User: The target is the antibiotic biosynthesis monooxygenase family protein from Sphaerisporangium, possibly one domain of it: MLAYINTFVIKGDDRVFEELMAAHEEYLRTQPGFGGFELNRSDTRPGEYVNIVQWSDEDSHARLRSTKTFQVQVTNMLGIADVSCSEVVVAGADADVQSSAQSV
The starting binder, a nanobody numbered sequentially along its chain, is: QVQLQESGGGLVQAGGSLRLSCAASGSTFIFDIAGWYRQAPGKEREFVAAINIDGDTNYADSVKGRFTISRDNAKNTVYLQMNSLKPEDTAVYYCAVLSLRGGMKSYWGQGTQVTVSS

The predicted pose of the binder on its target:
Amino acid sequence: MLAYINTFVIKGDDRVFEELMAAHEEYLRTQPGFGGFELNRSDTRPGEYVNIVQWSDEDSHARLRSTKTFQVQVTNMLGIADVSCSEVVVAGADADVQSSAQSV
Amino acid sequence: QVQLQESGGGLVQAGGSLRLSCAASGSTFIFDIAGWYRQAPGKEREFVAAINIDGDTNYADSVKGRFTISRDNAKNTVYLQMNSLKPEDTAVYYCAVLSLRGGMKSYWGQGTQVTVSS
Repeated sequence: MLAYINTFVIKGDDRVFEELMAAHEEYLRTQPGFGGFELNRSDTRPGEYVNIVQWSDEDSHARLRSTKTFQVQVTNMLGIADVSCSEVVVAGADADVQSSAQSV
Repeated sequence: QVQLQESGGGLVQAGGSLRLSCAASGSTFIFDIAGWYRQAPGKEREFVAAINIDGDTNYADSVKGRFTISRDNAKNTVYLQMNSLKPEDTAVYYCAVLSLRGGMKSYWGQGTQVTVSS
């Protein structure tokens, strides 16, 4: 299970962005390999959102990326938001990793 | 690091045509989506056109039938053919590319001015 993490910085209206993301979530839920969707607004950085989407594997996400609907939705989001950070991680990984000071 | 360079902007009379180019340079970079956005004075940034790696296109309703996006994968270059230009098309045009492999990564050019006189 992979988690796709994107930080969006809104350049326009937050409500328009939230509506676009709601439509995006609705589409993603129909796609094979969908595992979960979160949209979180930053408490300390106004106009910043963190989106986390889970997928069963890279192949399922690759199939999603090739769809016209996904690409249209992403291109529309870039009209009103910038992506300041983007990351892919293994979802639900145990906290047994040796990362004492590195957790910073 | 990917760098984008737009060219082909300028002044044109209404009804005229321009062809914008966007060349991507830097290390070996494969982008999944390339597109054009525009921003007129006092307005928000607006989507214009996009093309994916397979050649599929989409357009804003305001430019459908007048603008054509294309790409040359061998040259890492994206084109925007703009026909039947209107004063409302006056804006700074920005090239953007997206890499969706390993996360969502976007890269933007500095912009090129297009001015359509009536």
Every structure and every binding effect discussed here is computed, not measured. First mutant: L to Y at position 100 with G to A at position 103, both in CDR3. What happens?

Model: Predicted affinity falls sharply, so the start remains the baseline. L100 lies against the target's R65 and F70, and Y100 still does. A103 gains contact with C85, but the binder's R45 loses its salt bridge with D82 and its H-bond to the backbone of L78, while M104 leaves F8. Those losses may explain the drop, though the pair doesn't show which mutation is responsible.

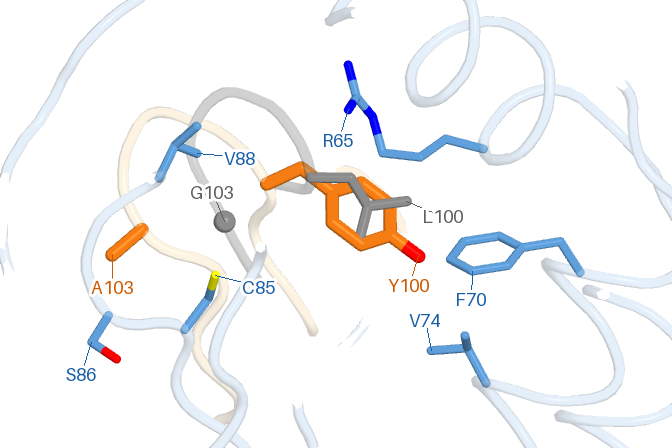
L to Y at position 100 with G to A at position 103, near the target's R65, F70 and C85 (old side chains gray, new ones orange, target residues blue). These views use one predicted model apiece and draw its polar contacts as dashes; the description keeps to bonds found in a majority of the models.

User: What about L to N at position 100 with S to T at position 106, also in CDR3?

Model: This mutant is predicted to impair binding severely, and the baseline stands. N100 forms an H-bond to the target's R65 but gives up F70, which L100 covers. T106 rests on L78, which S106 only grazes, and M104 loses F8 and V83. A likely reason is that polar N replaces greasy L beside F70, though T106 changes too.

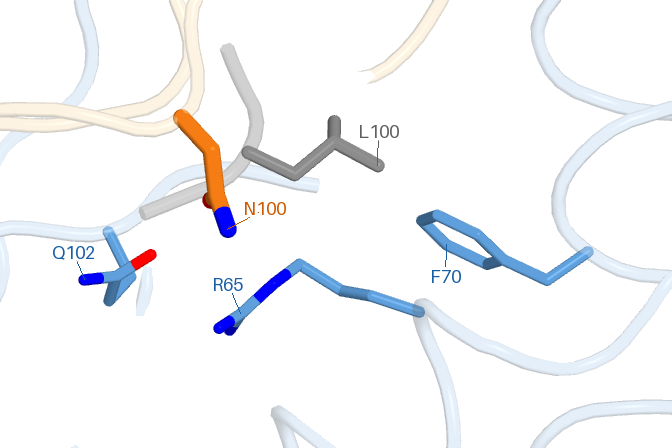
L to N at position 100, shown with the target's R65 and F70.

User: Next, L to V at position 98 with G to F at position 102, again both in CDR3?

Model: Predicted affinity rises, and this double mutant becomes the baseline. V98 touches the target's L78 more lightly than L98 does, with slight contact to V74. F102 only brushes S86, E87 and V88, where G102 has a faint contact with V88. Elsewhere, I33 and L100 both reach V74, and M104 reaches M77. The extra hydrophobic contact may help, but the two mutations arrive together and neither can take the credit.

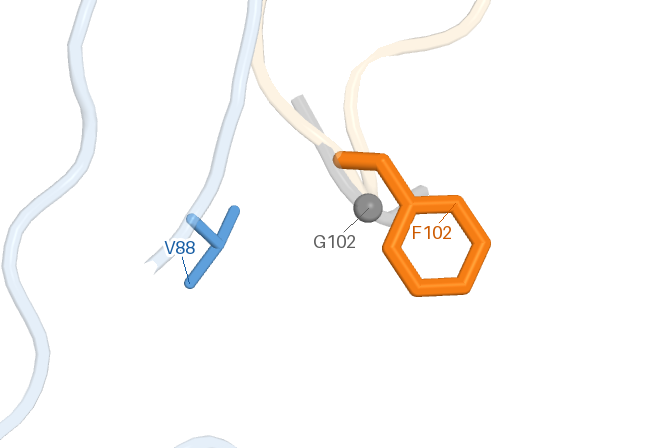
G to F at position 102, beside the target's V88.

User: On that baseline, L to Q at position 100 with S to K at position 106?

Model: Binding is predicted to be badly impaired, so the baseline is kept. Q100 holds the target's R65 and gains an H-bond to Q71, but loses F70 and V74. K106 swaps contact with L78 for a salt bridge with D82. Meanwhile Y37, in the framework, loses its H-bond to the backbone of T75 and its contact with L78. The new polar bonds apparently don't repay the lost contacts.

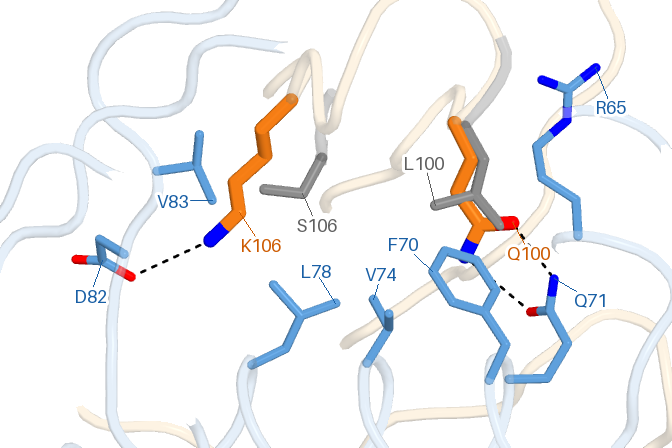
L to Q at position 100 and S to K at position 106, with the target's R65, F70, Q71 and D82.

User: And S to W at position 106 on its own?

Model: Predicted affinity drops steeply, and the baseline is unchanged. S106 sits on the target's L78; W106 covers L78, D82 and V83. Yet Y37 loses its H-bond to the backbone of T75 and its contact with L78, and R45 loses its H-bond to the backbone of L78. With just one mutation, the cause is position 106: the side chain is probably too bulky for the framework to keep its hold.

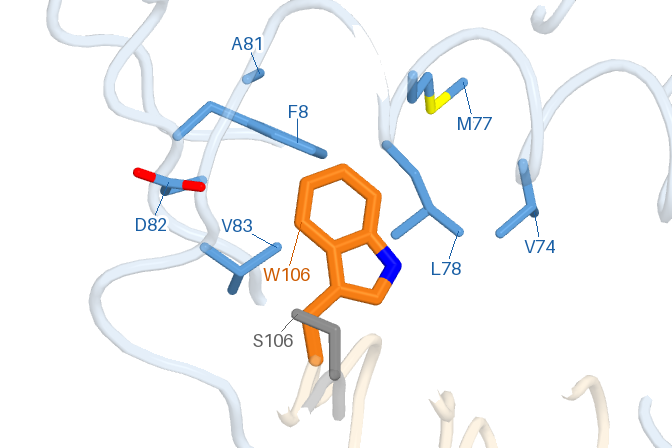
S to W at position 106, among the target's L78, D82 and V83.

User: How about L to I at position 100 with R to Q at position 101, its CDR3 neighbor?

Model: The pair is predicted to impair binding heavily and isn't carried forward. I100 keeps all of L100's contacts: the target's R65, F70 and V74. Q101 still touches R65 but, being uncharged, loses R101's salt bridge with E58. It also removes a positive charge from beside R65, which should be a relief. The lost salt bridge may contribute, but the contacts don't fully explain so large a fall.

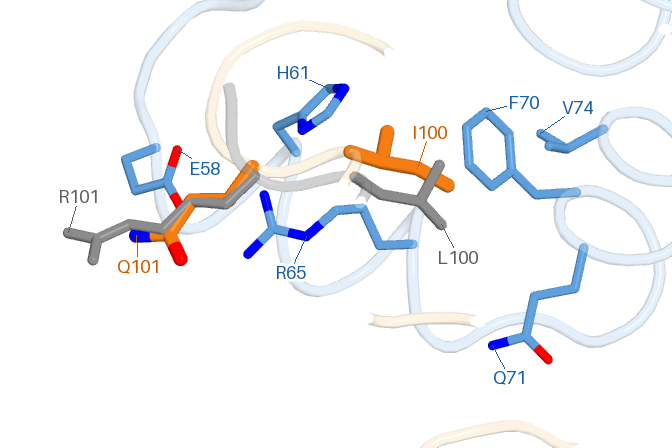
L to I at position 100 and R to Q at position 101, with the target's E58, R65 and F70.

User: What does M to I at position 104, in CDR3, do?

Model: It is predicted to improve binding, and the mutant is the new baseline. Residue 104 keeps its backbone H-bonds to the target's N6 and S86, and its side chain stays against N6, F8 and V74. I104 trades contact with M77 for V83, and K105 gains an H-bond to the backbone of S86. A compact, branched hydrophobic side chain probably suits this greasy patch well.

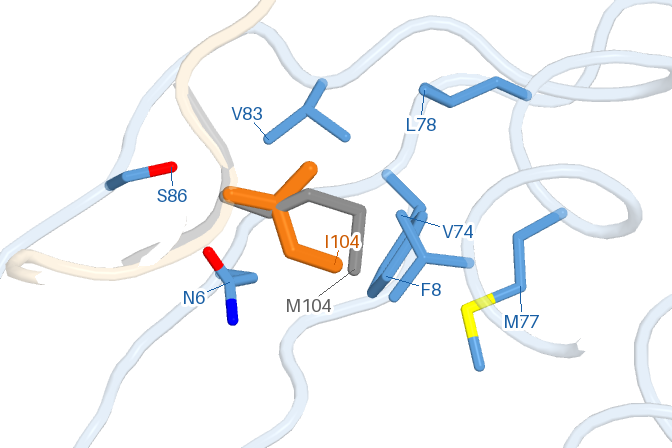
M to I at position 104, surrounded by the target's N6, F8, V74 and V83.

User: Then K to R at position 105, next door?

Model: Predicted affinity hardly moves, and the baseline stays. K105 makes an H-bond to the backbone of the target's S86, whereas R105 has only slight contact there. The positive charge is kept, and that H-bond appears to contribute little.

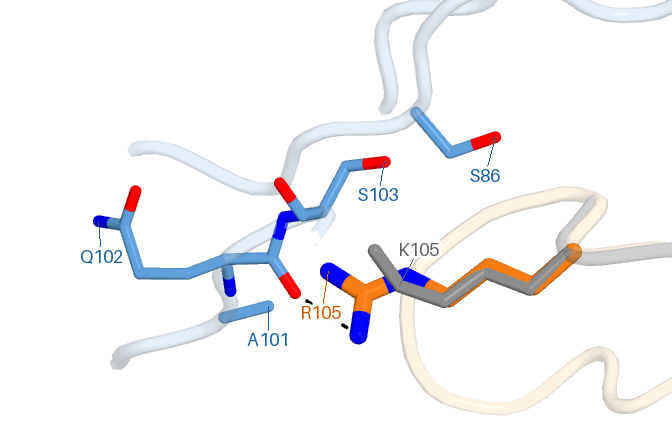
K to R at position 105, close to the target's S86.

User: N to G at position 52, in CDR2, with F to R at position 102?

Model: The predicted effect is roughly neutral, so nothing is carried forward. G52 has no side chain to replace N52's H-bond to the target's Q71. R102 still lies against V88, as F102 does, while R101 loses its salt bridge with E58. Either these polar contacts matter little, or something else offsets their loss; the pair can't say which.

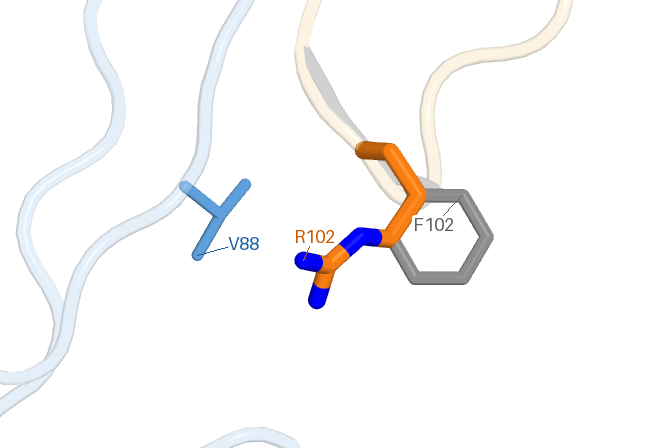
F to R at position 102, beside the target's V88.

User: I to K at position 33, in CDR1, with S to D at position 106?

Model: Predicted affinity collapses, and the baseline holds. There, I33 covers the target's Q71 and T75, and S106 rests on L78. The model doesn't settle on a reliable placement for this mutant, so its new contacts can't be read. Charge replacing a hydrophobic side chain at position 33 is a plausible problem, but D106 adds a charge as well.

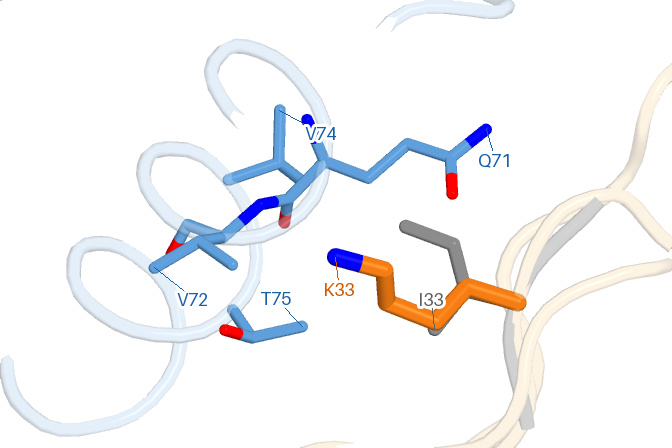
I to K at position 33, laid onto the earlier design's pose near the target's Q71 and T75.

User: N to Y at position 58, in CDR2, with F to L at position 102?

Model: Binding is predicted to be impaired, plainly though not drastically, and the baseline remains. Y58 settles on the target's V72, where N58 has only a light touch, and L102 stays on V88. Against that, R101 loses its salt bridge with E58, I104 loses F8, and K105 loses its H-bond to the backbone of S86. Reduced contact at F8 may matter most, but the two mutations can't be separated.

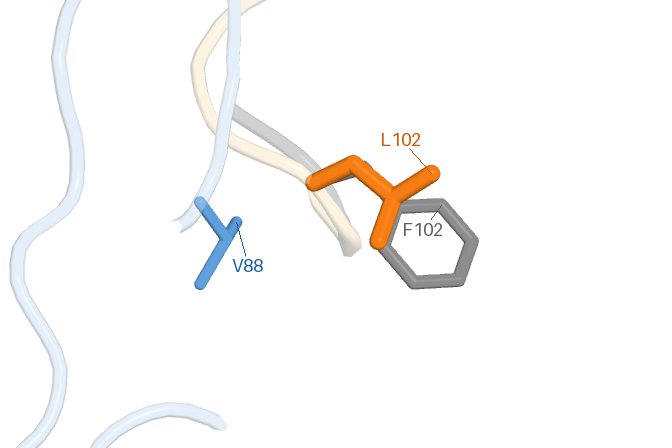
F to L at position 102, beside the target's V88.

User: S to A at position 106 alone?

Model: Predicted affinity is about level with the baseline, which is retained. A106 rests on the target's L78 just as S106 does, and K105 loses its H-bond to the backbone of S86. Both side chains at 106 are small, and the hydroxyl seems dispensable.

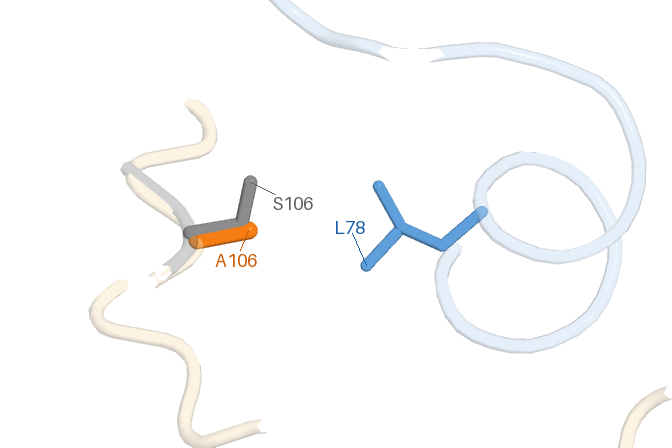
S to A at position 106, against the target's L78.

User: F to L at position 102 with S to Y at position 106?

Model: This one is predicted to impair binding severely; the baseline doesn't change. The whole binder shifts on the target. L102 has only faint contact with V88, and Y106 moves from L78 to V83. D32 gains an H-bond to Q71 and E44 a salt bridge with K11, but Y37 loses both its H-bond to the backbone of T75 and its contact with L78. Y106's bulk may drive the shift, although L102 is present too.

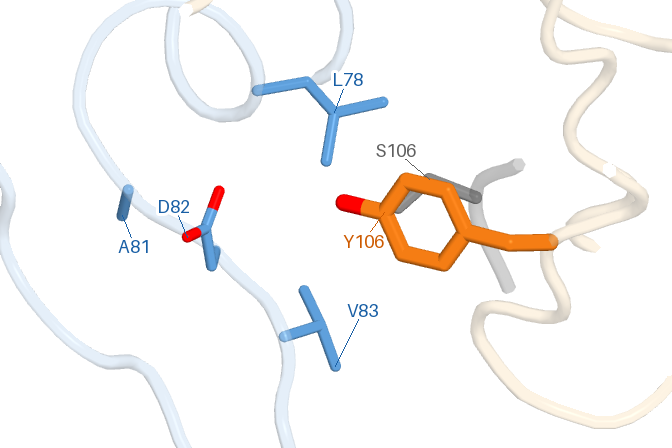
S to Y at position 106, with the target's L78 and V83.

User: K to N at position 105 with S to A at position 106?

Model: Little change is predicted, and the baseline stays put. N105 only skims the target's S86, without K105's H-bond to its backbone, and A106 keeps contact with L78. I104 loses F8. Position 105 again looks tolerant, this time even without a positive charge.

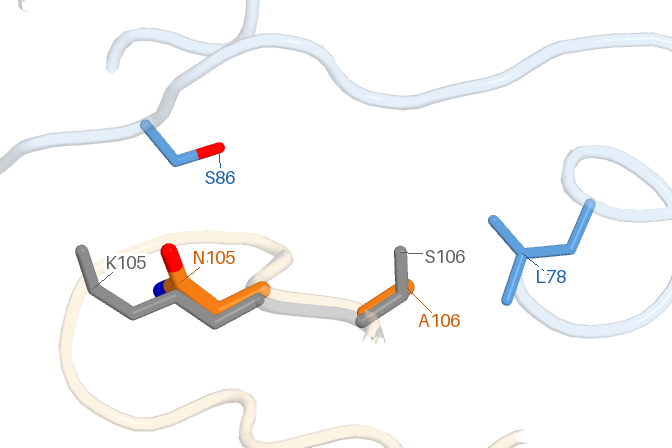
K to N at position 105 and S to A at position 106, near the target's S86 and L78.

User: L to Q at position 100, by itself this time?

Model: Predicted affinity falls sharply, and the baseline is kept. Q100 touches only the target's R65, losing the F70 and V74 contacts of L100. I33 also leaves T75, and residue 104 loses its backbone H-bond to N6. Here the blame does fall on position 100: a polar side chain probably fits poorly against F70 and V74.

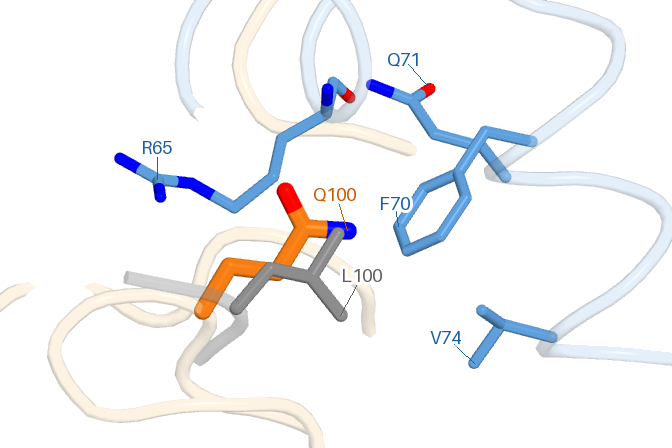
L to Q at position 100, with the target's R65, F70 and V74.

User: A to E at position 50, in CDR2?

Model: It is predicted to impair binding, by a clear but not extreme margin, so the baseline stands. A50 just grazes the target's T75, while E50 makes an H-bond to it and fuller contact. In exchange, I33 loses T75. The larger, charged side chain probably disturbs its hydrophobic neighbor more than the new H-bond helps.

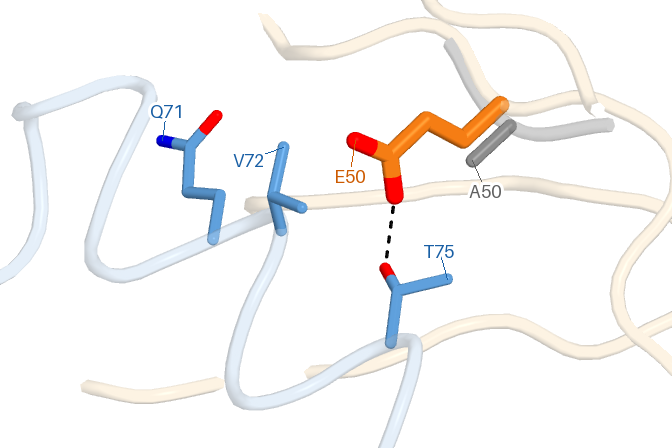
A to E at position 50, beside the target's T75.

User: L to F at position 100 with S to P at position 106?

Model: A steep loss of affinity is predicted, and the mutant is dropped. F100 keeps the target's R65, F70 and V74 and adds Q71; P106 keeps L78 and adds V83. However, R101 loses its salt bridge with E58 and its contact with R65. More contact at the mutated positions doesn't rescue the pair, and the contacts alone don't account for the size of the loss.

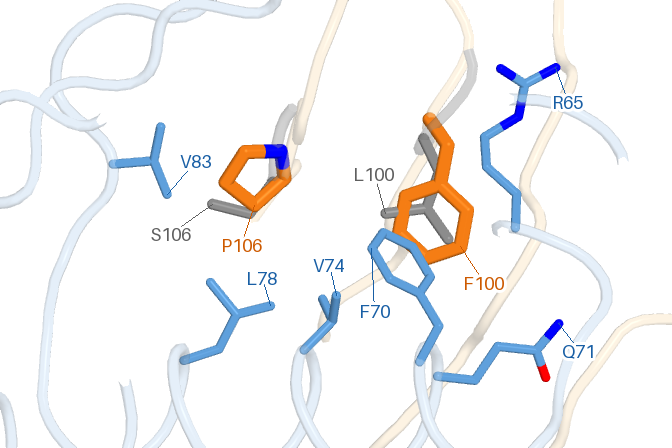
L to F at position 100 and S to P at position 106, with the target's R65, F70, Q71 and L78.

User: I to N at position 33 with F to I at position 102?

Model: Binding is again predicted to suffer badly, leaving the baseline in place. N33 keeps the target's Q71 but loses T75, and I102 remains on V88. R101 loses its salt bridge with E58, and K105 its H-bond to the backbone of S86. Polar N may be a poor substitute for hydrophobic I33, but the pairing leaves that unproven.

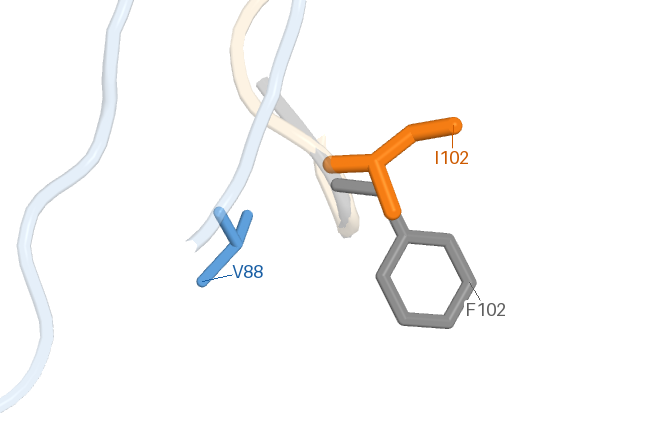
F to I at position 102, beside the target's V88.

User: And N to Q at position 52 with S to Y at position 106?

Model: Predicted affinity drops far below the baseline, which is kept. The binder shifts on the target. Q52 loses N52's H-bond to Q71 but lies against Q71 and V72, while Y106 spreads over L78, V83 and S84. L100 loses F70 and V74, and R101 its salt bridge with E58; D56 gains one with K68. The bulk of Y106 may again be the cause, but Q52 can't be excluded.

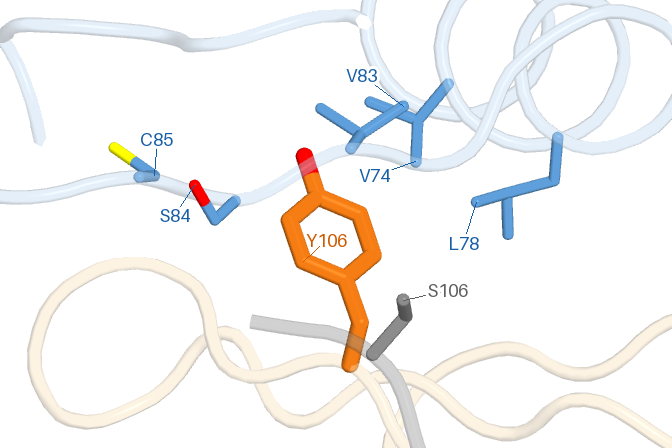
S to Y at position 106, with the target's L78, V83 and S84.

User: Which design is best overall, and how does it differ from the start?

Model: The best is the baseline set by M to I at position 104, which also carries L to V at 98 and G to F at 102. Its predicted affinity is far above the start's, and its sequence is: QVQLQESGGGLVQAGGSLRLSCAASGSTFIFDIAGWYRQAPGKEREFVAAINIDGDTNYADSVKGRFTISRDNAKNTVYLQMNSLKPEDTAVYYCAVVSLRFGIKSYWGQGTQVTVSS

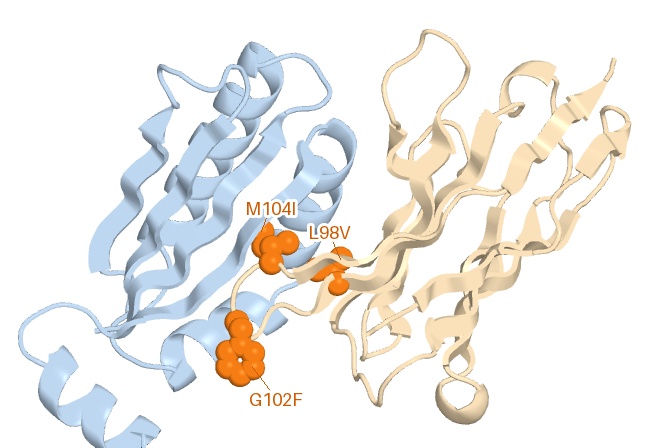
The whole final complex, target pale blue and binder pale orange, with the side chains that differ from the start as orange spheres.

User: So what does this target want from a binder?

Model: The predictions favor a hydrophobic center. Position 100 wants L, against the target's F70 and V74. Q alone fails there, and Y, N, I and F all fail in pairs, so even other hydrophobic side chains are doubtful. Position 104 favors I, among F8, V74 and V83. Position 33 probably wants to stay hydrophobic, near Q71 and T75, since K and N both sit in failing pairs.

Position 106, over L78, needs a small side chain: S and A serve equally well, W alone is harmful, and both pairs with Y do badly. Position 50 is better left as small A than changed to E. At 102, F belongs to an improving pair and R to a neutral one, while L and I appear only in losing pairs, so the preference there is uncertain.

Framework residues Y37, R45 and F47 hold T75, L78, G79, A81 and D82. They are never mutated here, but losing Y37's or R45's contacts often accompanies a predicted fall, so they are worth preserving. Polar contacts at the edge look more negotiable: position 105 accepts R, and N alongside A106, while the bonds from N52 to Q71 and R101 to E58 can both vanish without a net predicted loss. Above all, avoid polar side chains at 100 and bulky ones at 106, and don't count on a new H-bond or salt bridge to repay lost hydrophobic contact.